Q: The target's chain ends in a tryptophan, the bulkiest side chain at this binding site. The protein is the CRISPR-associated endoribonuclease Cas2 from Acidianus, or possibly one domain of it, and the binder is a 79-residue minibinder.

Target: MIYVVVYDITDNLVRGRVADFLRSKGLKRIQYSVFSGELSSSQLKDVESGLWMITRRKKKLDLGERLSILIFPLTNNQFDQRIFIGLGKENGGEGEEILW

Starting design: MRLYARKITDEDGKEYYILVVQNRDENGKEATGLLIFSSEDPMNPEVFKFDAELDFDVEELKKFKSPEEYIEYFKRLAQ

This is the structural model for those sequences.
Amino acid sequence: MIYVVVYDITDNLVRGRVADFLRSKGLKRIQYSVFSGELSSSQLKDVESGLWMITRRKKKLDLGERLSILIFPLTNNQFDQRIFIGLGKENGGEGEEILW
Amino acid sequence: MRLYARKITDEDGKEYYILVVQNRDENGKEATGLLIFSSEDPMNPEVFKFDAELDFDVEELKKFKSPEEYIEYFKRLAQ
Repeated sequence: MIYVVVYDITDNLVRGRVADFLRSKGLKRIQYSVFSGELSSSQLKDVESGLWMITRRKKKLDLGERLSILIFPLTNNQFDQRIFIGLGKENGGEGEEILW
Repeated sequence: MRLYARKITDEDGKEYYILVVQNRDENGKEATGLLIFSSEDPMNPEVFKFDAELDFDVEELKKFKSPEEYIEYFKRLAQ
């Protein structure tokens, strides 16, 4: 199934590790902080687990910092089947808006 | 980040997944991306990149029934 990964990460080190990790899993960058590609169910679990491991190092967000990752399939219910990884609200902090 | 995602079906019955992403580019400047995934070839989306935060109206986007309408709308906003 085709998945899209969208992230918003201010920490340069974490952002770089996320991008490198997604690329290592066969996903391709298609836009700023947007990756896509085909993942099986087991590959999706690997991606989710790896992203959790990378982001767990960030314990607290300072003011103005953002850390959010959304994973969703290209299906009729794609937003409802999303996976959120991050700190703060799923819609993010200030200025982040998710519309469906 | 601002994200809009919707599936549409055009009058020919072709399905598309429309994704609009507004976030910061690699230089920290605000950017808007319009991504159009065809269900026939979803690995090769059509990508339109705008080097600005375009102020789009969600209620207008909800009315569109074709990829061309999204493309024309965002191109006009970018002028």

How do they fit together?

A: The binder's first strand pairs with the target's tail through backbone hydrogen bonds, ending beside that tryptophan, Trp100. Its second and third strands lie against the target's sheet. Every structure and binding effect here is a computed estimate that only experiments could confirm.

Q: What happens with Tyr17 to Phe in the binder's second strand, together with Phe37 to Lys in its third?

A: Computed binding goes down sharply. Tyr17 originally hydrogen-bonds to the backbone of the target's Leu74, while Phe37 rests against the target's Val4, Ile30 and Leu74. The variant cannot be placed reliably. A charge on that hydrophobic patch is a plausible cause, but the mutations are not separated.

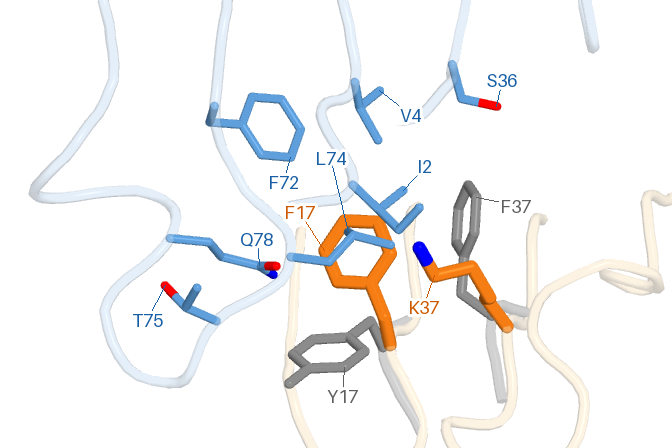
Tyr17 to Phe and Phe37 to Lys, overlaid on the earlier pose near the target's Val4, Phe72 and Leu74, with old side chains gray, new ones orange and target residues blue. The close-ups each come from a single predicted structure, whose polar contacts are dashed; a bond that most other predictions lack is treated as absent in the text.

Q: What about Arg6 to Tyr in the first strand, with Asp25 to Asn in the second?

A: The pair is predicted to bind worse. In the starting design, Arg6 grazes the target's Gln78 and Asp25 lies against its Tyr32. The variant's position is uncertain, so contacts cannot explain the loss.

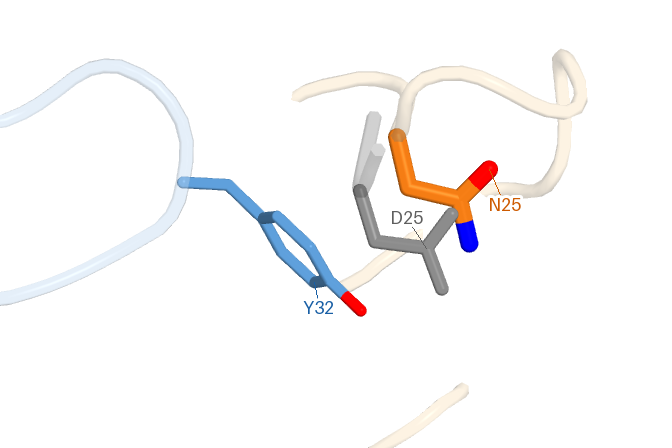
Asp25 to Asn beside the target's Tyr32.

Q: And Asn23 to Trp, in the second strand?

A: It is predicted to be severely damaging. The small amide of Asn23 hydrogen-bonds to the backbone of the target's Tyr32. No dependable arrangement emerges with tryptophan, whose large ring probably cannot fit there and keep that bond.

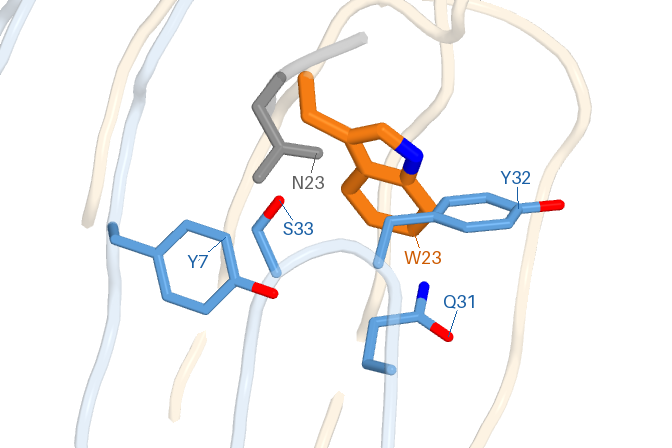
Asn23 to Trp, overlaid on the earlier pose near the target's Gln31 and Tyr32.

Q: How does Gly33 to Glu fare in the third strand?

A: Predicted affinity increases, and this variant becomes the working design. Glycine hardly reaches the target's Gln31, whereas glutamate lies against it. The binder's Val47 also gains contact with Gln31, though its Leu35 loses it, and other contacts shift. Glutamate may fill a gap beside a polar neighbor, and it generally suits a strand better than glycine does.

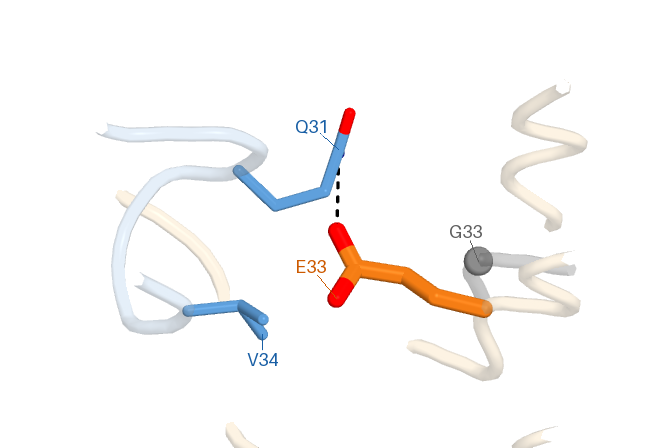
Gly33 to Glu near the target's Gln31 and Val34.

Q: With Glu33 in place, what comes of Leu35 to Val in the same strand, plus Asn44 to Gln in a loop?

A: Computed binding goes down. Leu35 brushes the target's Ile30 and Val34, while the shorter valine brushes only Ile30. Gln44 loses the hydrogen bond that Asn44 makes to the target's Lys28, and the binder's Met43 also leaves that lysine. Either mutation could be responsible.

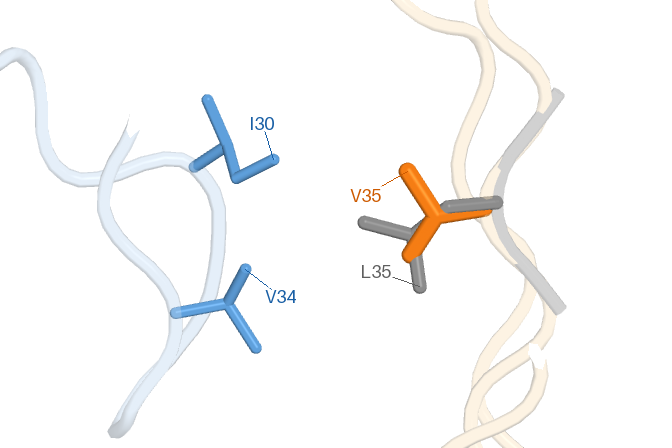
Leu35 to Val near the target's Ile30 and Val34.

Q: What does Glu33 to Tyr do?

A: This variant is predicted to bind far worse. Glutamate's contact with the target's Gln31 gives way to an unresolved binding mode. The spot apparently accommodates a flexible polar chain much more readily than a broad, rigid ring.

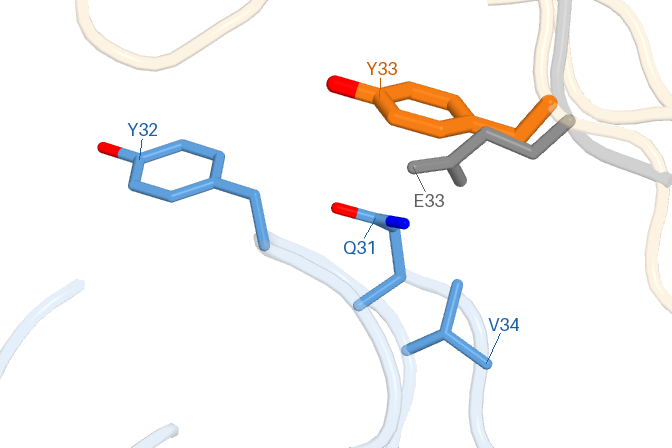
Glu33 to Tyr near the target's Gln31, Tyr32 and Val34.

Q: And Pro45 to Glu, in the loop after the third strand?

A: It is computed to be highly unfavorable. Pro45 sits against the target's Ile30, and with glutamate the complex cannot be modelled with confidence. Proline probably supplies both a stiff loop and a nonpolar surface, neither of which a flexible, charged residue would replace.

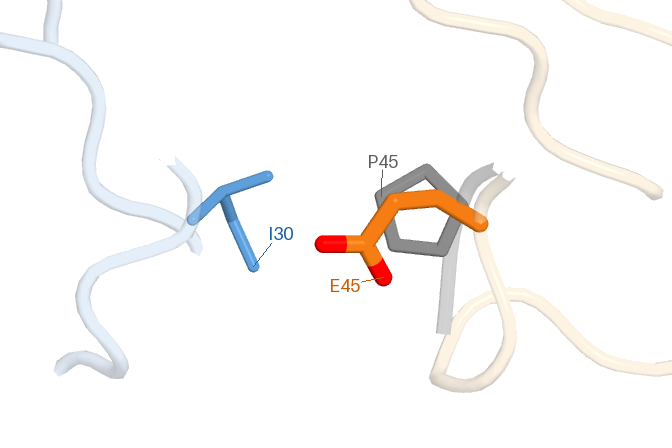
Pro45 to Glu, overlaid on the earlier pose beside the target's Ile30.

Q: What is the effect of Tyr17 to Leu?

A: Predicted affinity decreases steeply. In the working design, Tyr17 lies against the target's Leu74 and Thr75. Leucine keeps Leu74 and trades Thr75 for Phe72, while the binder's Met1 loses contacts, including its backbone hydrogen bond to the target's Gly95. Hydrophobic character alone seems insufficient at position 17.

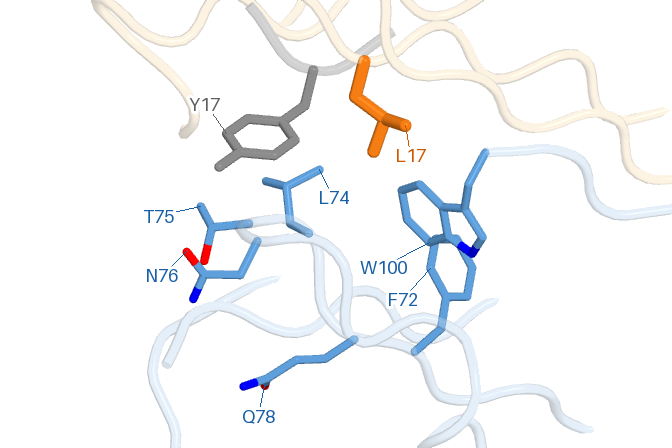
Tyr17 to Leu near the target's Phe72, Leu74 and Thr75.

Q: And Tyr17 to Thr?

A: Computed binding goes down. Threonine touches the target's Leu74 but not Thr75, and the binder's Lys7 loses its hydrogen bond to the target's Asn76. A short side chain probably covers less than the ring does, though the contacts do not explain why it costs less than leucine.

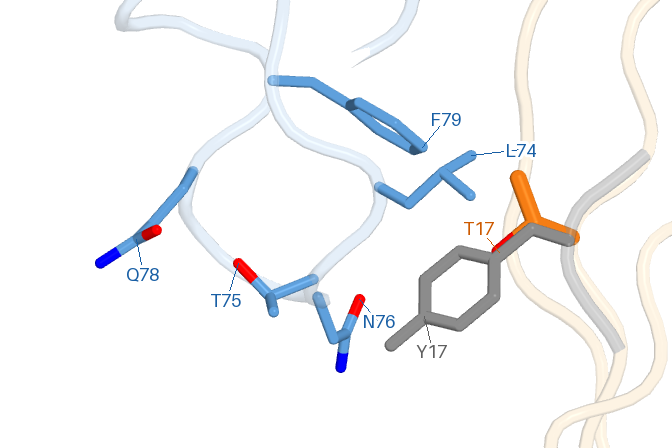
Tyr17 to Thr near the target's Leu74, Thr75 and Asn76.

Q: What about Tyr17 to Phe, combined with Met43 to Leu in the loop?

A: The combination is predicted to be advantageous and becomes the working design. Phe17 gives up the target's Thr75 but keeps Leu74 and adds Val4, Phe72 and Phe79. The binder's Leu3 and Ala5 also meet Phe72. Leu43 keeps methionine's contacts with the target's Ile2 and Gly37 but loses those with Lys28, including a backbone hydrogen bond.

A ring without a hydroxyl may settle better into this hydrophobic cluster, although neither mutation is tested alone. The result also points to Lys37 as the likelier problem in the first variant.

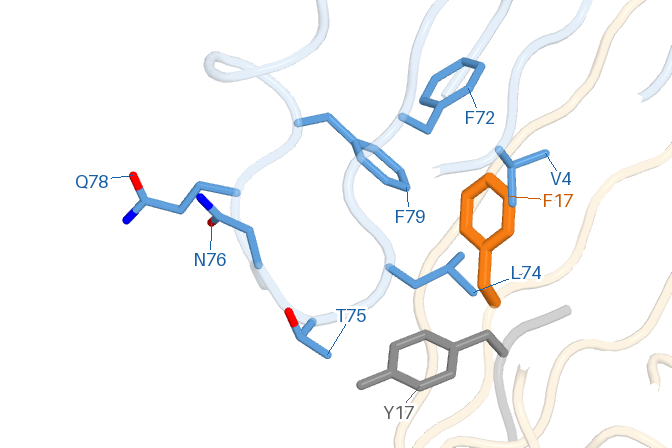
Tyr17 to Phe among the target's Val4, Phe72, Leu74 and Phe79.

Q: From there, how does Phe17 to Gln do?

A: It is predicted to bind much worse. Glutamine keeps the target's Leu74 and hydrogen-bonds to Gln78, but loses Val4, Phe72 and Phe79. The binder's Leu3 and Ala5 leave Phe72 too, though its Leu19 gains that contact. The new polar bond apparently cannot make up for the lost aromatic contacts.

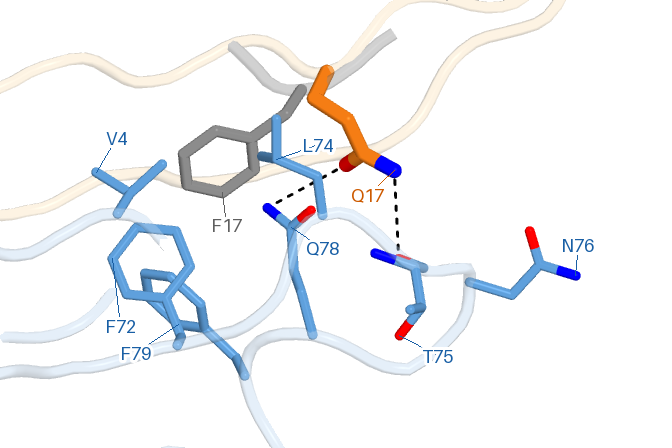
Phe17 to Gln near the target's Phe72, Leu74, Gln78 and Phe79.

Q: And if Phe17 to Gln comes with Arg6 to Lys?

A: Computed binding again falls steeply. Gln17 now hydrogen-bonds to the backbone of the target's Thr75 and retains only Leu74 from the cluster. Arg6 skims the target's Phe79 and Trp100, whereas lysine skims Gln78. Since glutamine alone gives a large predicted loss, it probably accounts for much of this one.

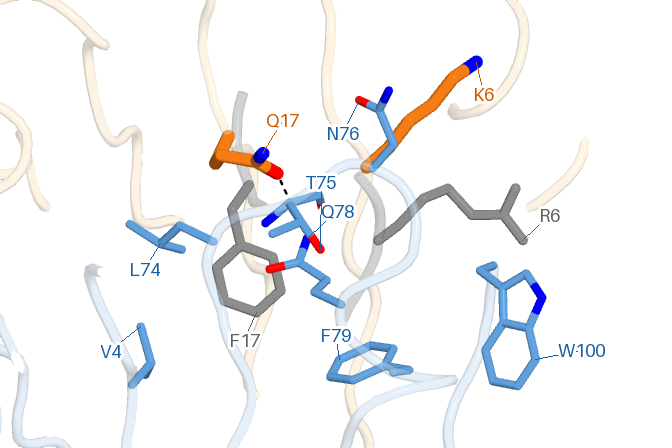
Phe17 to Gln and Arg6 to Lys near the target's Leu74, Thr75, Gln78 and Trp100.

Q: What follows from Lys7 to Arg in the first strand, with Asn23 to Gly?

A: The pair is computed to be unfavorable. Lys7 hydrogen-bonds to the backbone of the target's Pro73 and Leu74 and touches Asn77 and Phe79. Arginine bonds to the Leu74 and Asn76 backbone and loses Phe79. Asn23 by now hydrogen-bonds to the target's Asp8, while glycine makes no lasting contact. That lost bond may matter, but the effects cannot be separated.

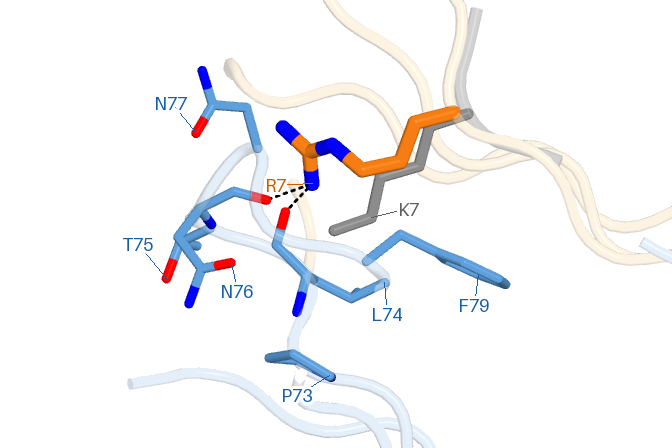
Lys7 to Arg near the target's Pro73, Leu74, Asn76 and Phe79.

Q: How about Glu26 to Gln, in the loop after the second strand?

A: Predicted affinity decreases. Both side chains lie against the target's Tyr32, and elsewhere the binder's Lys7 loses touch with the target's Phe79. The negative charge may help, but the contacts offer no clear reason.

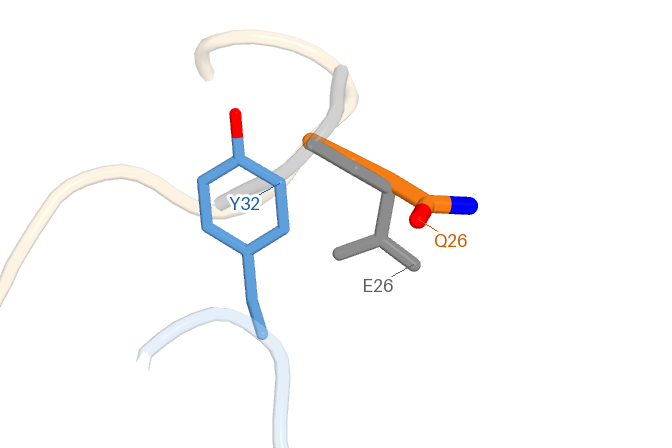
Glu26 to Gln beside the target's Tyr32.

Q: And next door, Asp25 to Thr?

A: It is predicted to be damaging. Aspartate's light touch on the target's Tyr32 disappears, as does the hydrogen bond between the binder's Asn23 and the target's Asp8. Asp25 may help shape this part of the binder, which would also fit the predicted loss in the variant carrying Asn25.

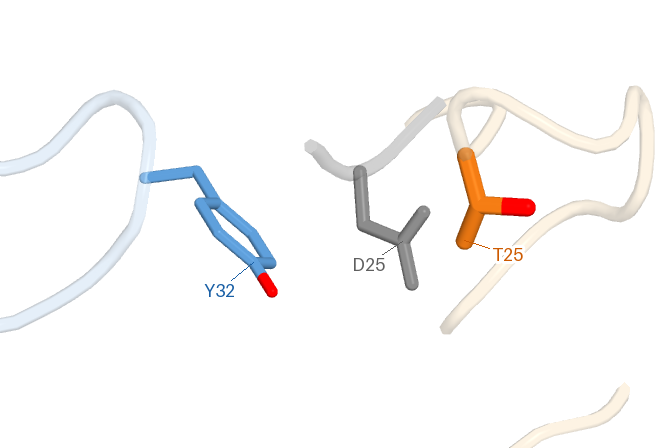
Asp25 to Thr beside the target's Tyr32.

Q: What does Lys7 to Pro do?

A: Computed binding goes up, making this the working design. Proline gives up lysine's hydrogen bonds to the target's Pro73 and Leu74 backbone and nestles against Asn76 and Phe79. The binder's Ile8 gains a backbone hydrogen bond to Asn76, while its Phe17 loses the target's Val4. The rigid ring may hold the strand in a shape that suits this target loop.

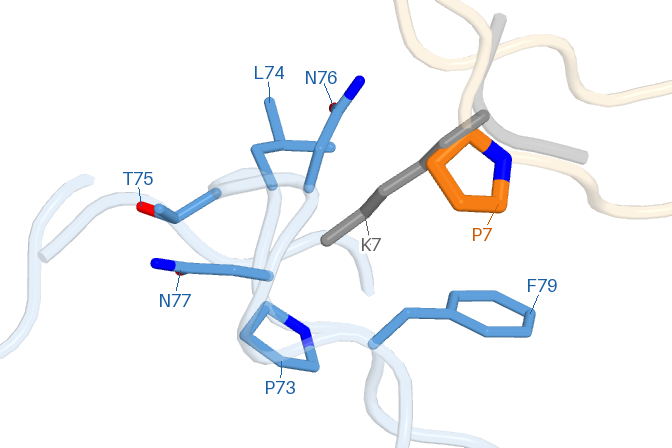
Lys7 to Pro near the target's Leu74, Asn76 and Phe79.

Q: Which design is best overall?

A: The one combining Gly33 to Glu, Tyr17 to Phe, Met43 to Leu and Lys7 to Pro. It is predicted to bind far better than the start, with a confidently modelled interface.

Final design: MRLYARPITDEDGKEYFILVVQNRDENGKEATELLIFSSEDPLNPEVFKFDAELDFDVEELKKFKSPEEYIEYFKRLAQ

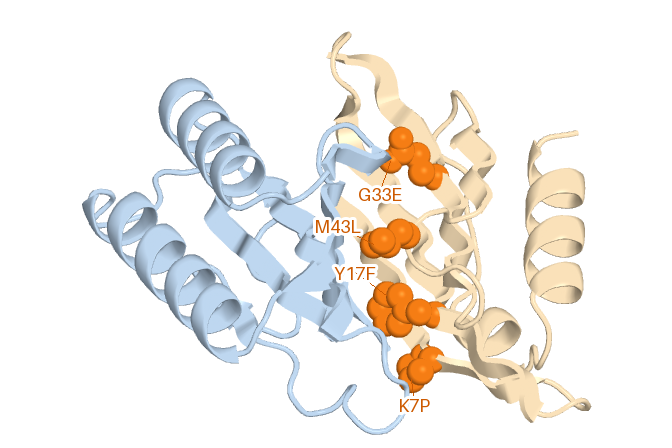
The whole final complex, with the target pale blue, the binder pale orange and side chains that differ from the start as orange spheres.

Q: What does this target want from a binder?

A: The predictions favor a first strand paired with the target's Gly95, Glu97 and Leu99, with a salt bridge from the binder's Arg2 to Glu97, though no variant mutates that stretch. They favor an aromatic ring at binder position 17 against the target's Phe72, Leu74 and Phe79, and proline at position 7 beside its Asn76. Nonpolar Phe37, Leu43 and Pro45 cover the target's Val4, Ile2 and Ile30, respectively. At the polar edge, the predictions favor Glu33 against the target's Gln31, Asn23 bonded to its Asp8, and acidic residues at binder positions 25 and 26 near its Tyr32.

They disfavor leucine, threonine or glutamine at position 17, tryptophan at 23, tyrosine at 33, glutamate at 45 and, less certainly, lysine at 37.